# Fitting a minibinder to a winged helix-turn-helix domain

A tyrosine projects from a helix of the target, offering both an aromatic ring to pack against and a hydroxyl for hydrogen bonding. Nearby lie a leucine, a valine, an asparagine and several lysines. The target is a winged helix-turn-helix domain-containing protein from Thermus scotoductus, possibly one domain of it, and the binder is a 75-residue miniprotein.

Target sequence: ARLRRGEVRPRRVEVGEVVLEVEARRVLKGSLPIGLTAKEYQVLELLVLNRGRVFSKDEILERIWGPGYEGESNLVEVYVKNLRKKLGEEVIETIRGLGYRVPG

Starting binder: GFISEEEFEKIFEGYAEQDVKEQIDTPEEKLTDGILRIIVEDLADSNGALLSSEKISEYAKILKEKWIKYKKENQ

Co-folded model of the target and the binder:
């Protein structure tokens, strides 16, 4: 059978109560839409779509803000804290000495 | 389309109120002027607000002041 009948609907990824609707770039906690800035969404999306993988602060900084973002070592920590407060403390794990991960 | 600065100001006030609570445990020295500007830029871009560099700096200063005040009142 062709995959067209079973075509993937717009991608939804669920992590606990958090739902990421990828094509719509929308995030819900339970049924409640949660407003994220563009960079907050991009950080979350990176981790969710690669759940299980540990990303260092430098990797996140480069992927989301690009190369040449020198001297901004605390930026990622600020954004991860914002995401945790908006979505729940368990949504993103800190892996001490290595970085951050969305549990797989 | 783009939103007016008046519309952005309302969005900023709502964001700042929530952000100060989210960052209450962050040491003051980690929320540098540069990081606060980046946050304001991100918020403006996310909402289609065209802000001058001077206005971004003004909002970043306001955000820092709100954060310092909130920490003093809640710690």

All structures and binding effects here are predicted by computation, not measured. Each candidate is made from and compared with the baseline, the best design so far.

## p.Gln23Leu

Gln23, in the binder's first helix, lies against target Lys81 and hydrogen-bonds to Asn82 and the Val78 backbone. Can leucine take its place?

Result: The calculation disfavors it. Leu23 only grazes Val78, and binder Leu31 loses its packing there. Leucine's side chain cannot hydrogen-bond, which probably explains the cost.

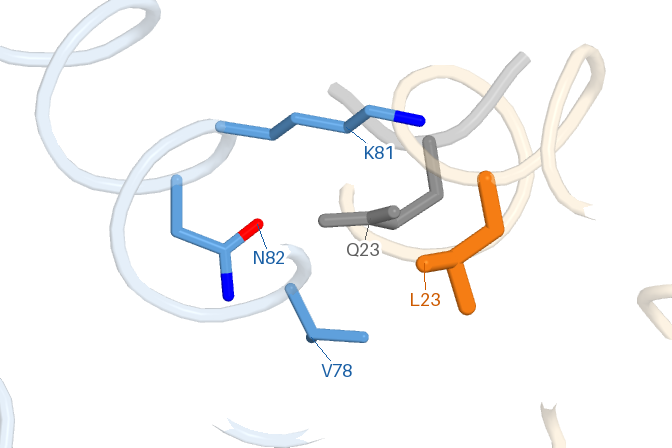
Binder p.Gln23Leu beside target Val78, Lys81 and Asn82, with the old side chain gray, the new one orange and target residues blue. Here and below, any dashes link polar atoms that lie close in one sampled model; the description keeps to bonds found in a majority of the models.

## p.Gln23Leu and p.Asp42Lys

Binder Asp42, in the second helix, hydrogen-bonds to target Thr37, Tyr79 and the Lys39 backbone, packing against each. What happens when it becomes lysine while Gln23 becomes leucine?

Result: The pair is far inferior by the score, and no reliable complex emerges. Leucine alone costs less, suggesting further harm from a positive charge beside target Lys39.

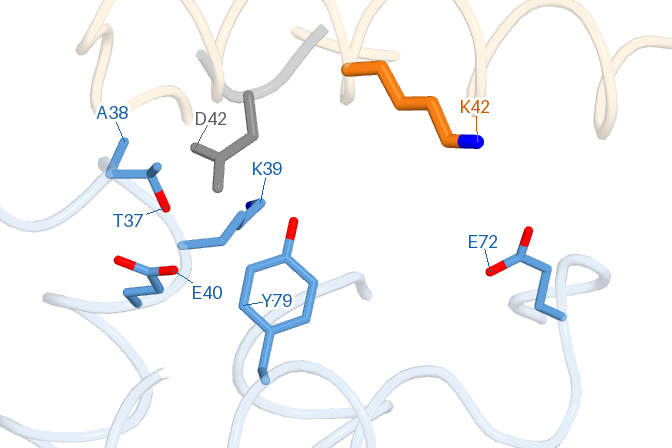
Binder p.Asp42Lys near target Thr37, Ala38, Lys39, Glu40, Glu72 and Tyr79.

## p.Asp42Phe

Could an aromatic ring replace binder Asp42 against target Thr37, Lys39 and Tyr79?

Result: The calculation strongly disfavors this candidate and cannot place it with confidence. Phenylalanine is bulky and lacks the oxygens that likely anchor aspartate here.

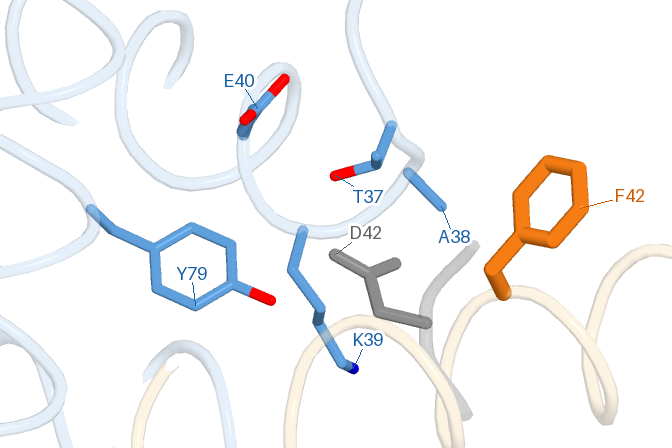
Binder p.Asp42Phe, laid onto the baseline pose, near target Thr37, Lys39 and Tyr79.

## p.Ile38Asn

Ile38, in the binder's second helix, rests on target Trp65, Tyr69, Glu72 and Leu75. How does polar asparagine fare there?

Result: The score is about level. Asn38 hydrogen-bonds to Trp65 and Tyr69 and still touches Leu75. Binder Thr32 gains contact with target Glu72, while binder Lys30 and Ile39 leave target Asn74 and Tyr79, respectively. Gains and losses may cancel.

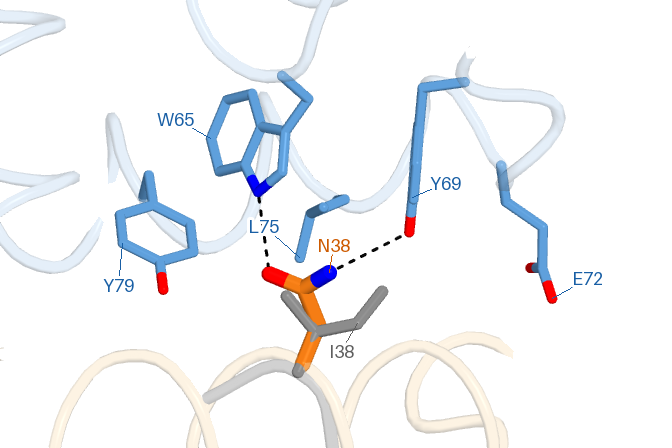
Binder p.Ile38Asn among target Trp65, Tyr69, Glu72, Leu75 and Tyr79.

## p.Glu22Gln and p.Asp42Gly

Glu22, in the binder's first helix, leans on target Lys85, while Asp42 bonds to target Thr37, Lys39 and Tyr79. What follows from neutralizing the first and removing the second's side chain?

Result: This candidate is far inferior by the score, with no dependable binding arrangement. Glycine forfeits aspartate's hydrogen bonds and can weaken a helix, though neither mutation is isolated.

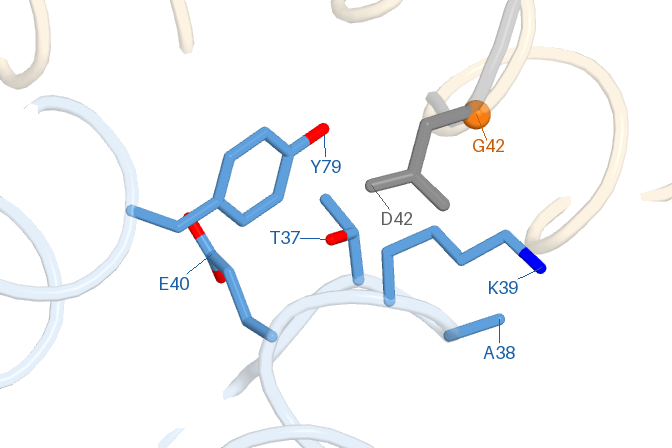
Binder p.Asp42Gly, laid onto the baseline pose, near target Thr37, Lys39 and Tyr79.

## p.Gln23Glu

Binder Gln23 touches target Val78, Lys81 and Asn82. Does an acid of the same shape suit them?

Result: Glutamate is disfavored by the calculation. It forms a salt bridge with Lys81 but loses the hydrogen bonds to Val78 and Asn82. New contacts from binder Lys30 to target Asn74 and binder Thr32 to target Glu72 do not compensate. Like leucine, glutamate lacks the side-chain hydrogen-bond donor this spot seems to need.

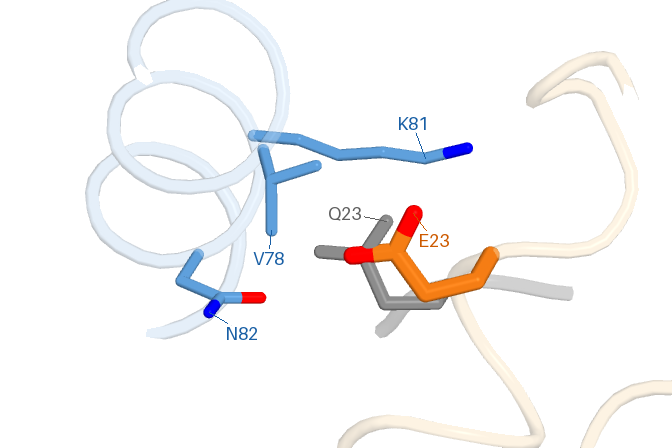
Binder p.Gln23Glu beside target Val78, Lys81 and Asn82.

## p.Ile38Ala

Binder Ile38 spans target Trp65, Tyr69, Glu72 and Leu75. What does trimming it to a methyl group do?

Result: The calculation favors alanine, and this candidate becomes the baseline. Ala38 touches only Leu75. Binder Thr32 meets target Glu72, while binder Leu31 and Ile39 lose their packing on target Val78 and Tyr79. The contacts do not explain the gain; alanine's small size and preference for helices may help.

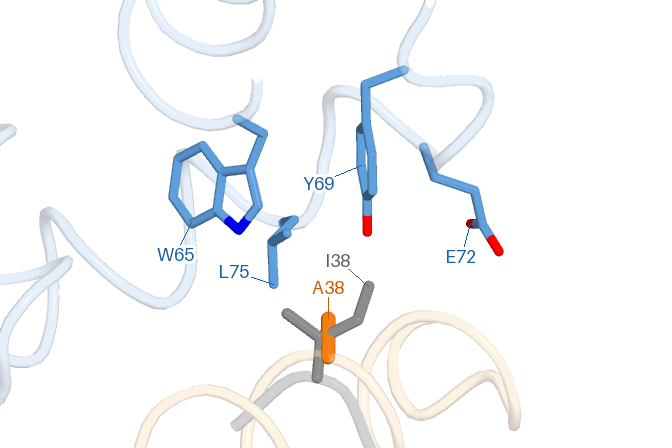
Binder p.Ile38Ala facing target Trp65, Tyr69, Glu72 and Leu75.

## p.Glu22Ile

Binder Glu22 lies against target Lys85. How does a branched hydrocarbon compare with an acid beside this lysine?

Result: Isoleucine is far superior by the score and joins Ala38 in the baseline. It packs against target Lys81 and Asn82 as well as Lys85. A lysine's charge sits at the end of a nonpolar stem, and covering those stems plausibly brings the gain.

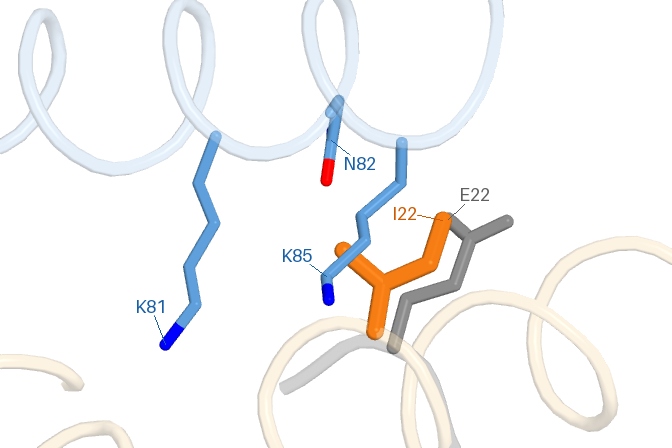
Binder p.Glu22Ile against target Lys81, Asn82 and Lys85.

## p.Ile35Lys and p.Asp42Glu

Ile35, in the binder's second helix, now contacts target Glu72, Asn74 and Leu75; Asp42 still meets target Thr37, Lys39 and Tyr79. How do lysine at 35 and a longer acid at 42 perform?

Result: They are heavily disfavored by the calculation, leaving the binder's placement uncertain. Glutamate may overshoot aspartate's partners, or lysine may sit poorly against Leu75; this candidate cannot separate the two.

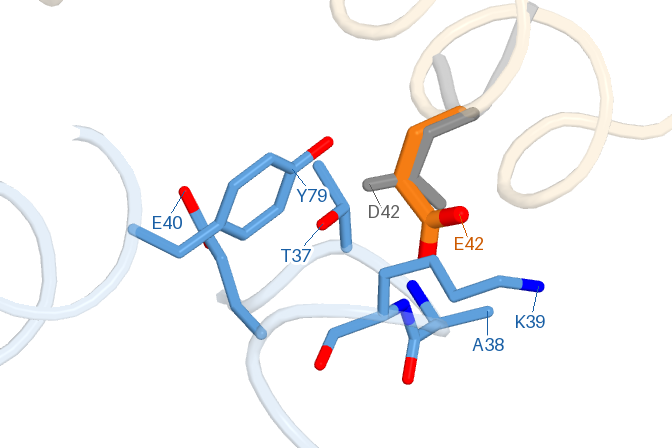
Binder p.Asp42Glu, laid onto the baseline pose, near target Thr37, Lys39 and Tyr79.

## p.Gln18Glu

Gln18, in the binder's first helix, just brushes target Lys86. Does a negative charge make a difference?

Result: The calculation is essentially indifferent, so Gln18 stays. Glu18 makes no lasting target contact, probably because it sits too far toward the rim.

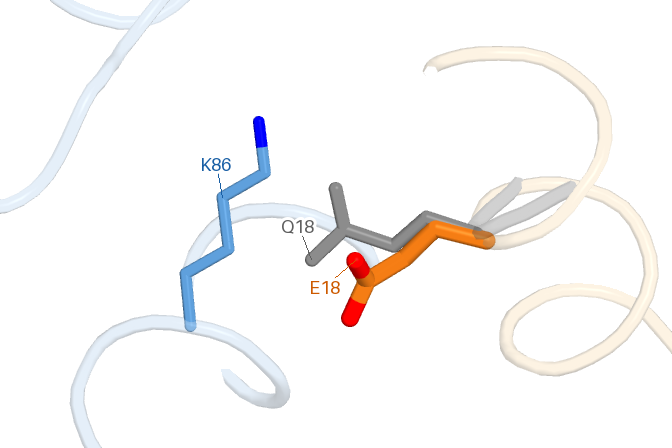
Binder p.Gln18Glu near target Lys86.

## p.Ala38Trp

Binder Ala38 contacts only target Leu75. What does the largest side chain do here?

Result: By the score, tryptophan is inferior. It reaches target Trp65 and Tyr69 as well as Leu75, and the binder's Lys30 backbone bonds to target Asn74, but binder Ile35 loses target Glu72. Since alanine also outranks isoleucine and asparagine, extra bulk may disturb how the helix settles.

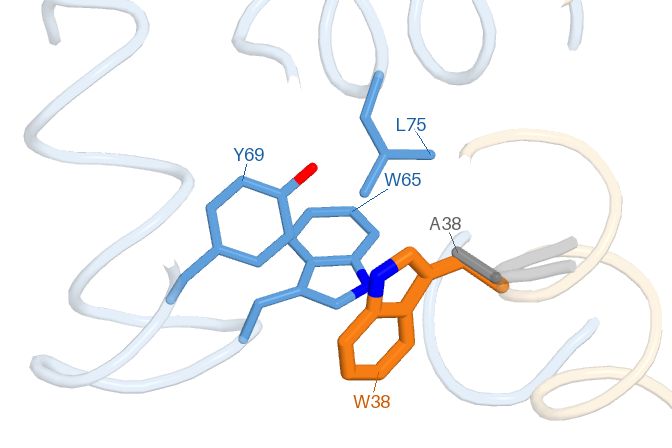
Binder p.Ala38Trp against target Trp65, Tyr69 and Leu75.

## p.Asp25Pro

Asp25, in the loop between the binder's interface helices, skims target Lys81. How does rigid proline behave here?

Result: The calculation disfavors it by a wide margin. Pro25 packs on Lys81, but the salt bridge between binder Lys30 and target Glu77 disappears. Proline's constrained backbone may reshape the loop.

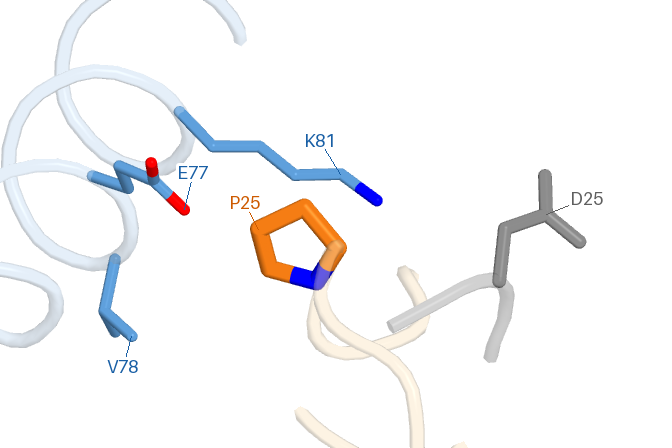
Binder p.Asp25Pro, with the old binder laid onto the new pose, near target Glu77, Val78 and Lys81.

## p.Ile22Leu and p.Ile35Tyr

Binder Ile22 covers target Lys81, Asn82 and Lys85, and Ile35 covers target Glu72, Asn74 and Leu75. What comes of putting leucine at 22 and tyrosine at 35?

Result: The combination is inferior by the score. Leu22 trades Lys81 for Lys86. Tyr35 lies on target Leu75, Val78 and Tyr79 and hydrogen-bonds to Asn82. Binder Asp25 pairs with target Lys85, but binder Gln23 loses its bond to Val78, and binder Ser46 its packing on target Thr37. The binder seems to shift, and either mutation could be responsible.

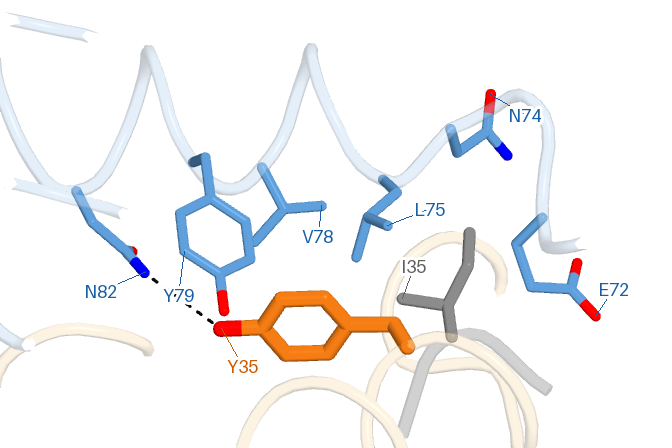
Binder p.Ile35Tyr among target Glu72, Asn74, Leu75, Val78, Tyr79 and Asn82.

## p.Ile35Thr

Can smaller, more polar threonine stand in for binder Ile35 against target Glu72, Asn74 and Leu75?

Result: The score scarcely moves, and Ile35 remains. Thr35 keeps only Leu75, while binder Lys30 gains packing on target Asn74 and Glu77, perhaps making up the difference.

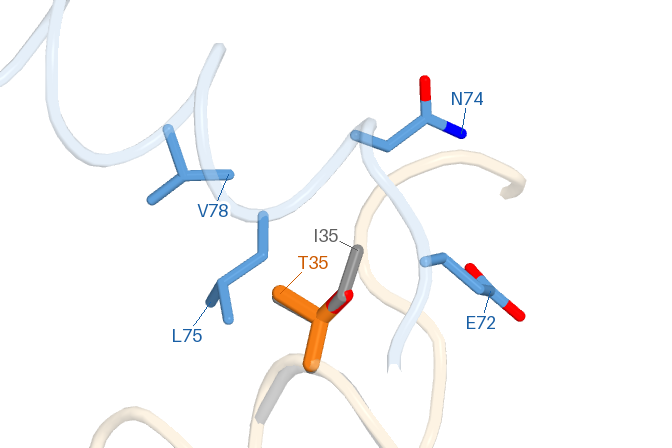
Binder p.Ile35Thr near target Glu72, Asn74, Leu75 and Val78.

## p.Asp25Gln and p.Thr26Glu

In the binder's loop, Asp25 lightly touches target Lys81 and Thr26 hydrogen-bonds to it. What if the negative charge moves one position along?

Result: This candidate is disfavored by the calculation. Glu26 forms a salt bridge with Lys81, Gln25 stays marginal, and binder Tyr15 gains a hydrogen bond to target Asn82. These contacts leave the decline unexplained.

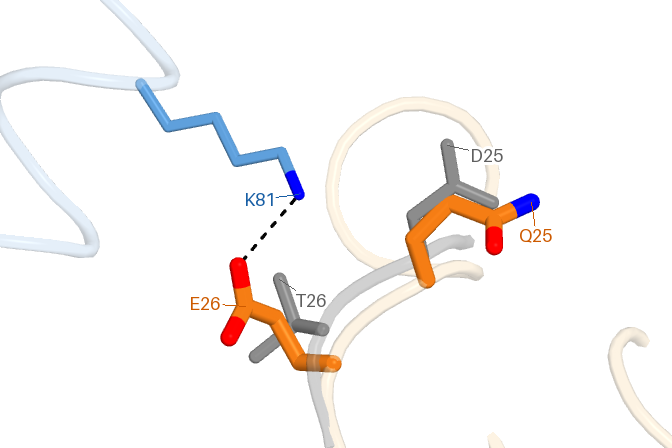
Binder p.Asp25Gln and p.Thr26Glu beside target Lys81.

## p.Ile22Thr

Binder Ile22 sits against target Lys81, Asn82 and Lys85. How does threonine compare?

Result: The two are about even by the score, so Ile22 is kept. Thr22 touches the same residues, and binder Gln23 and Lys30 add packing on target Val78 and Asn74, respectively. Both side chains branch next to the backbone, so shape may matter more than hydrophobicity.

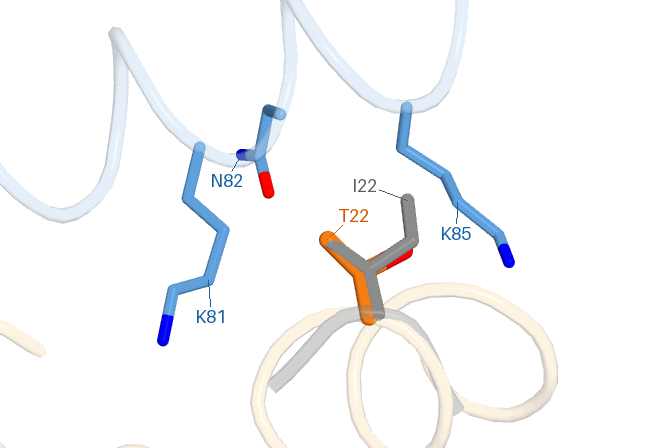
Binder p.Ile22Thr against target Lys81, Asn82 and Lys85.

## p.Asp19Gln and p.Leu31Met

In this baseline, the binder's first-helix Asp19 hardly reaches target Asn82, and its loop residue Leu31 hardly reaches target Val78. What do longer side chains do?

Result: The pair is favored by the calculation, and both enter the baseline. Gln19 hydrogen-bonds to Asn82, and Met31 packs against Val78. Extra reach plausibly closes both gaps, though neither mutation is tested alone.

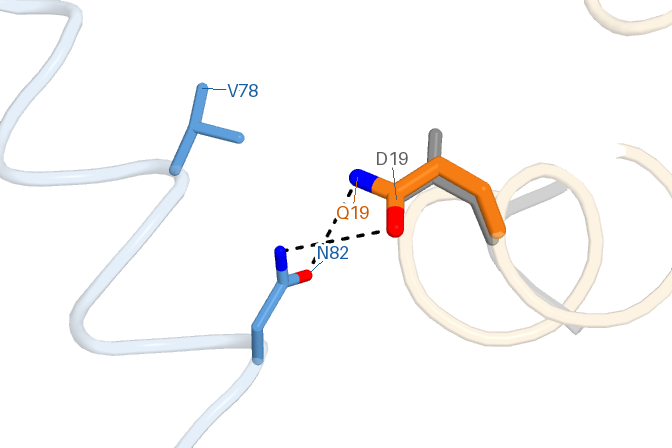
Binder p.Asp19Gln near target Val78 and Asn82.

## p.Gln19Leu

Binder Gln19 hydrogen-bonds to target Asn82. What happens with nonpolar leucine instead?

Result: The calculation shows no clear preference, and Gln19 stays. Leu19 makes only glancing contact with Asn82, while binder Ile39 regains target Tyr79. The hydrogen bond appears dispensable, or is offset by that packing.

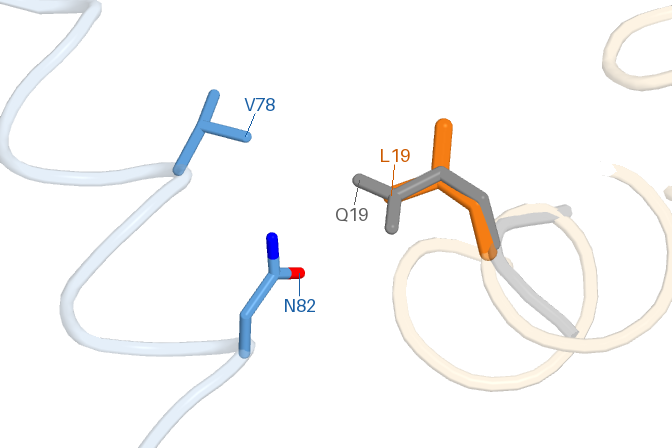
Binder p.Gln19Leu near target Val78 and Asn82.

## What this target asks of a binder

The best design carries p.Asp19Gln, p.Glu22Ile, p.Leu31Met and p.Ile38Ala. It is far superior to the start by the score, and its interface is predicted with confidence.

Final binder: GFISEEEFEKIFEGYAEQQVKIQIDTPEEKMTDGILRAIVEDLADSNGALLSSEKISEYAKILKEKWIKYKKENQ

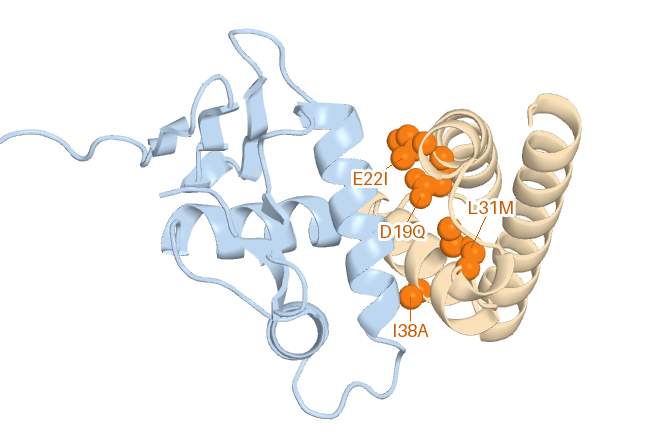
The final complex, with the target pale blue, the binder pale orange and side chains that differ from the start as orange spheres.

The predictions favor two polar anchors on the binder. Asp42 bonds to target Thr37, Tyr79 and the Lys39 backbone, with binder Ser46 bonding to the target's Ala38 backbone nearby. Every candidate replacing Asp42 ranks far lower, although only phenylalanine is tested alone. Gln23 supplies an amide for target Asn82 and the Val78 backbone, a role neither leucine nor glutamate fills.

Around these anchors, the predictions favor compact packing: isoleucine or threonine at binder position 22 over the target's lysine stems, either residue at 35 against target Leu75, and small alanine at 38. Met31 against target Val78 is favored together with Gln19, though position 19 also tolerates leucine. In the final model, the binder's loop adds polar links from Asp25 and Thr26 to target Lys81, Lys30 to target Glu77, and Thr32 to target Glu72.

The predictions argue against bulk at binder position 38, proline at 25, and adding acids simply because target lysines are close. On this surface, a new salt bridge or a broader contact is no guarantee of better predicted binding.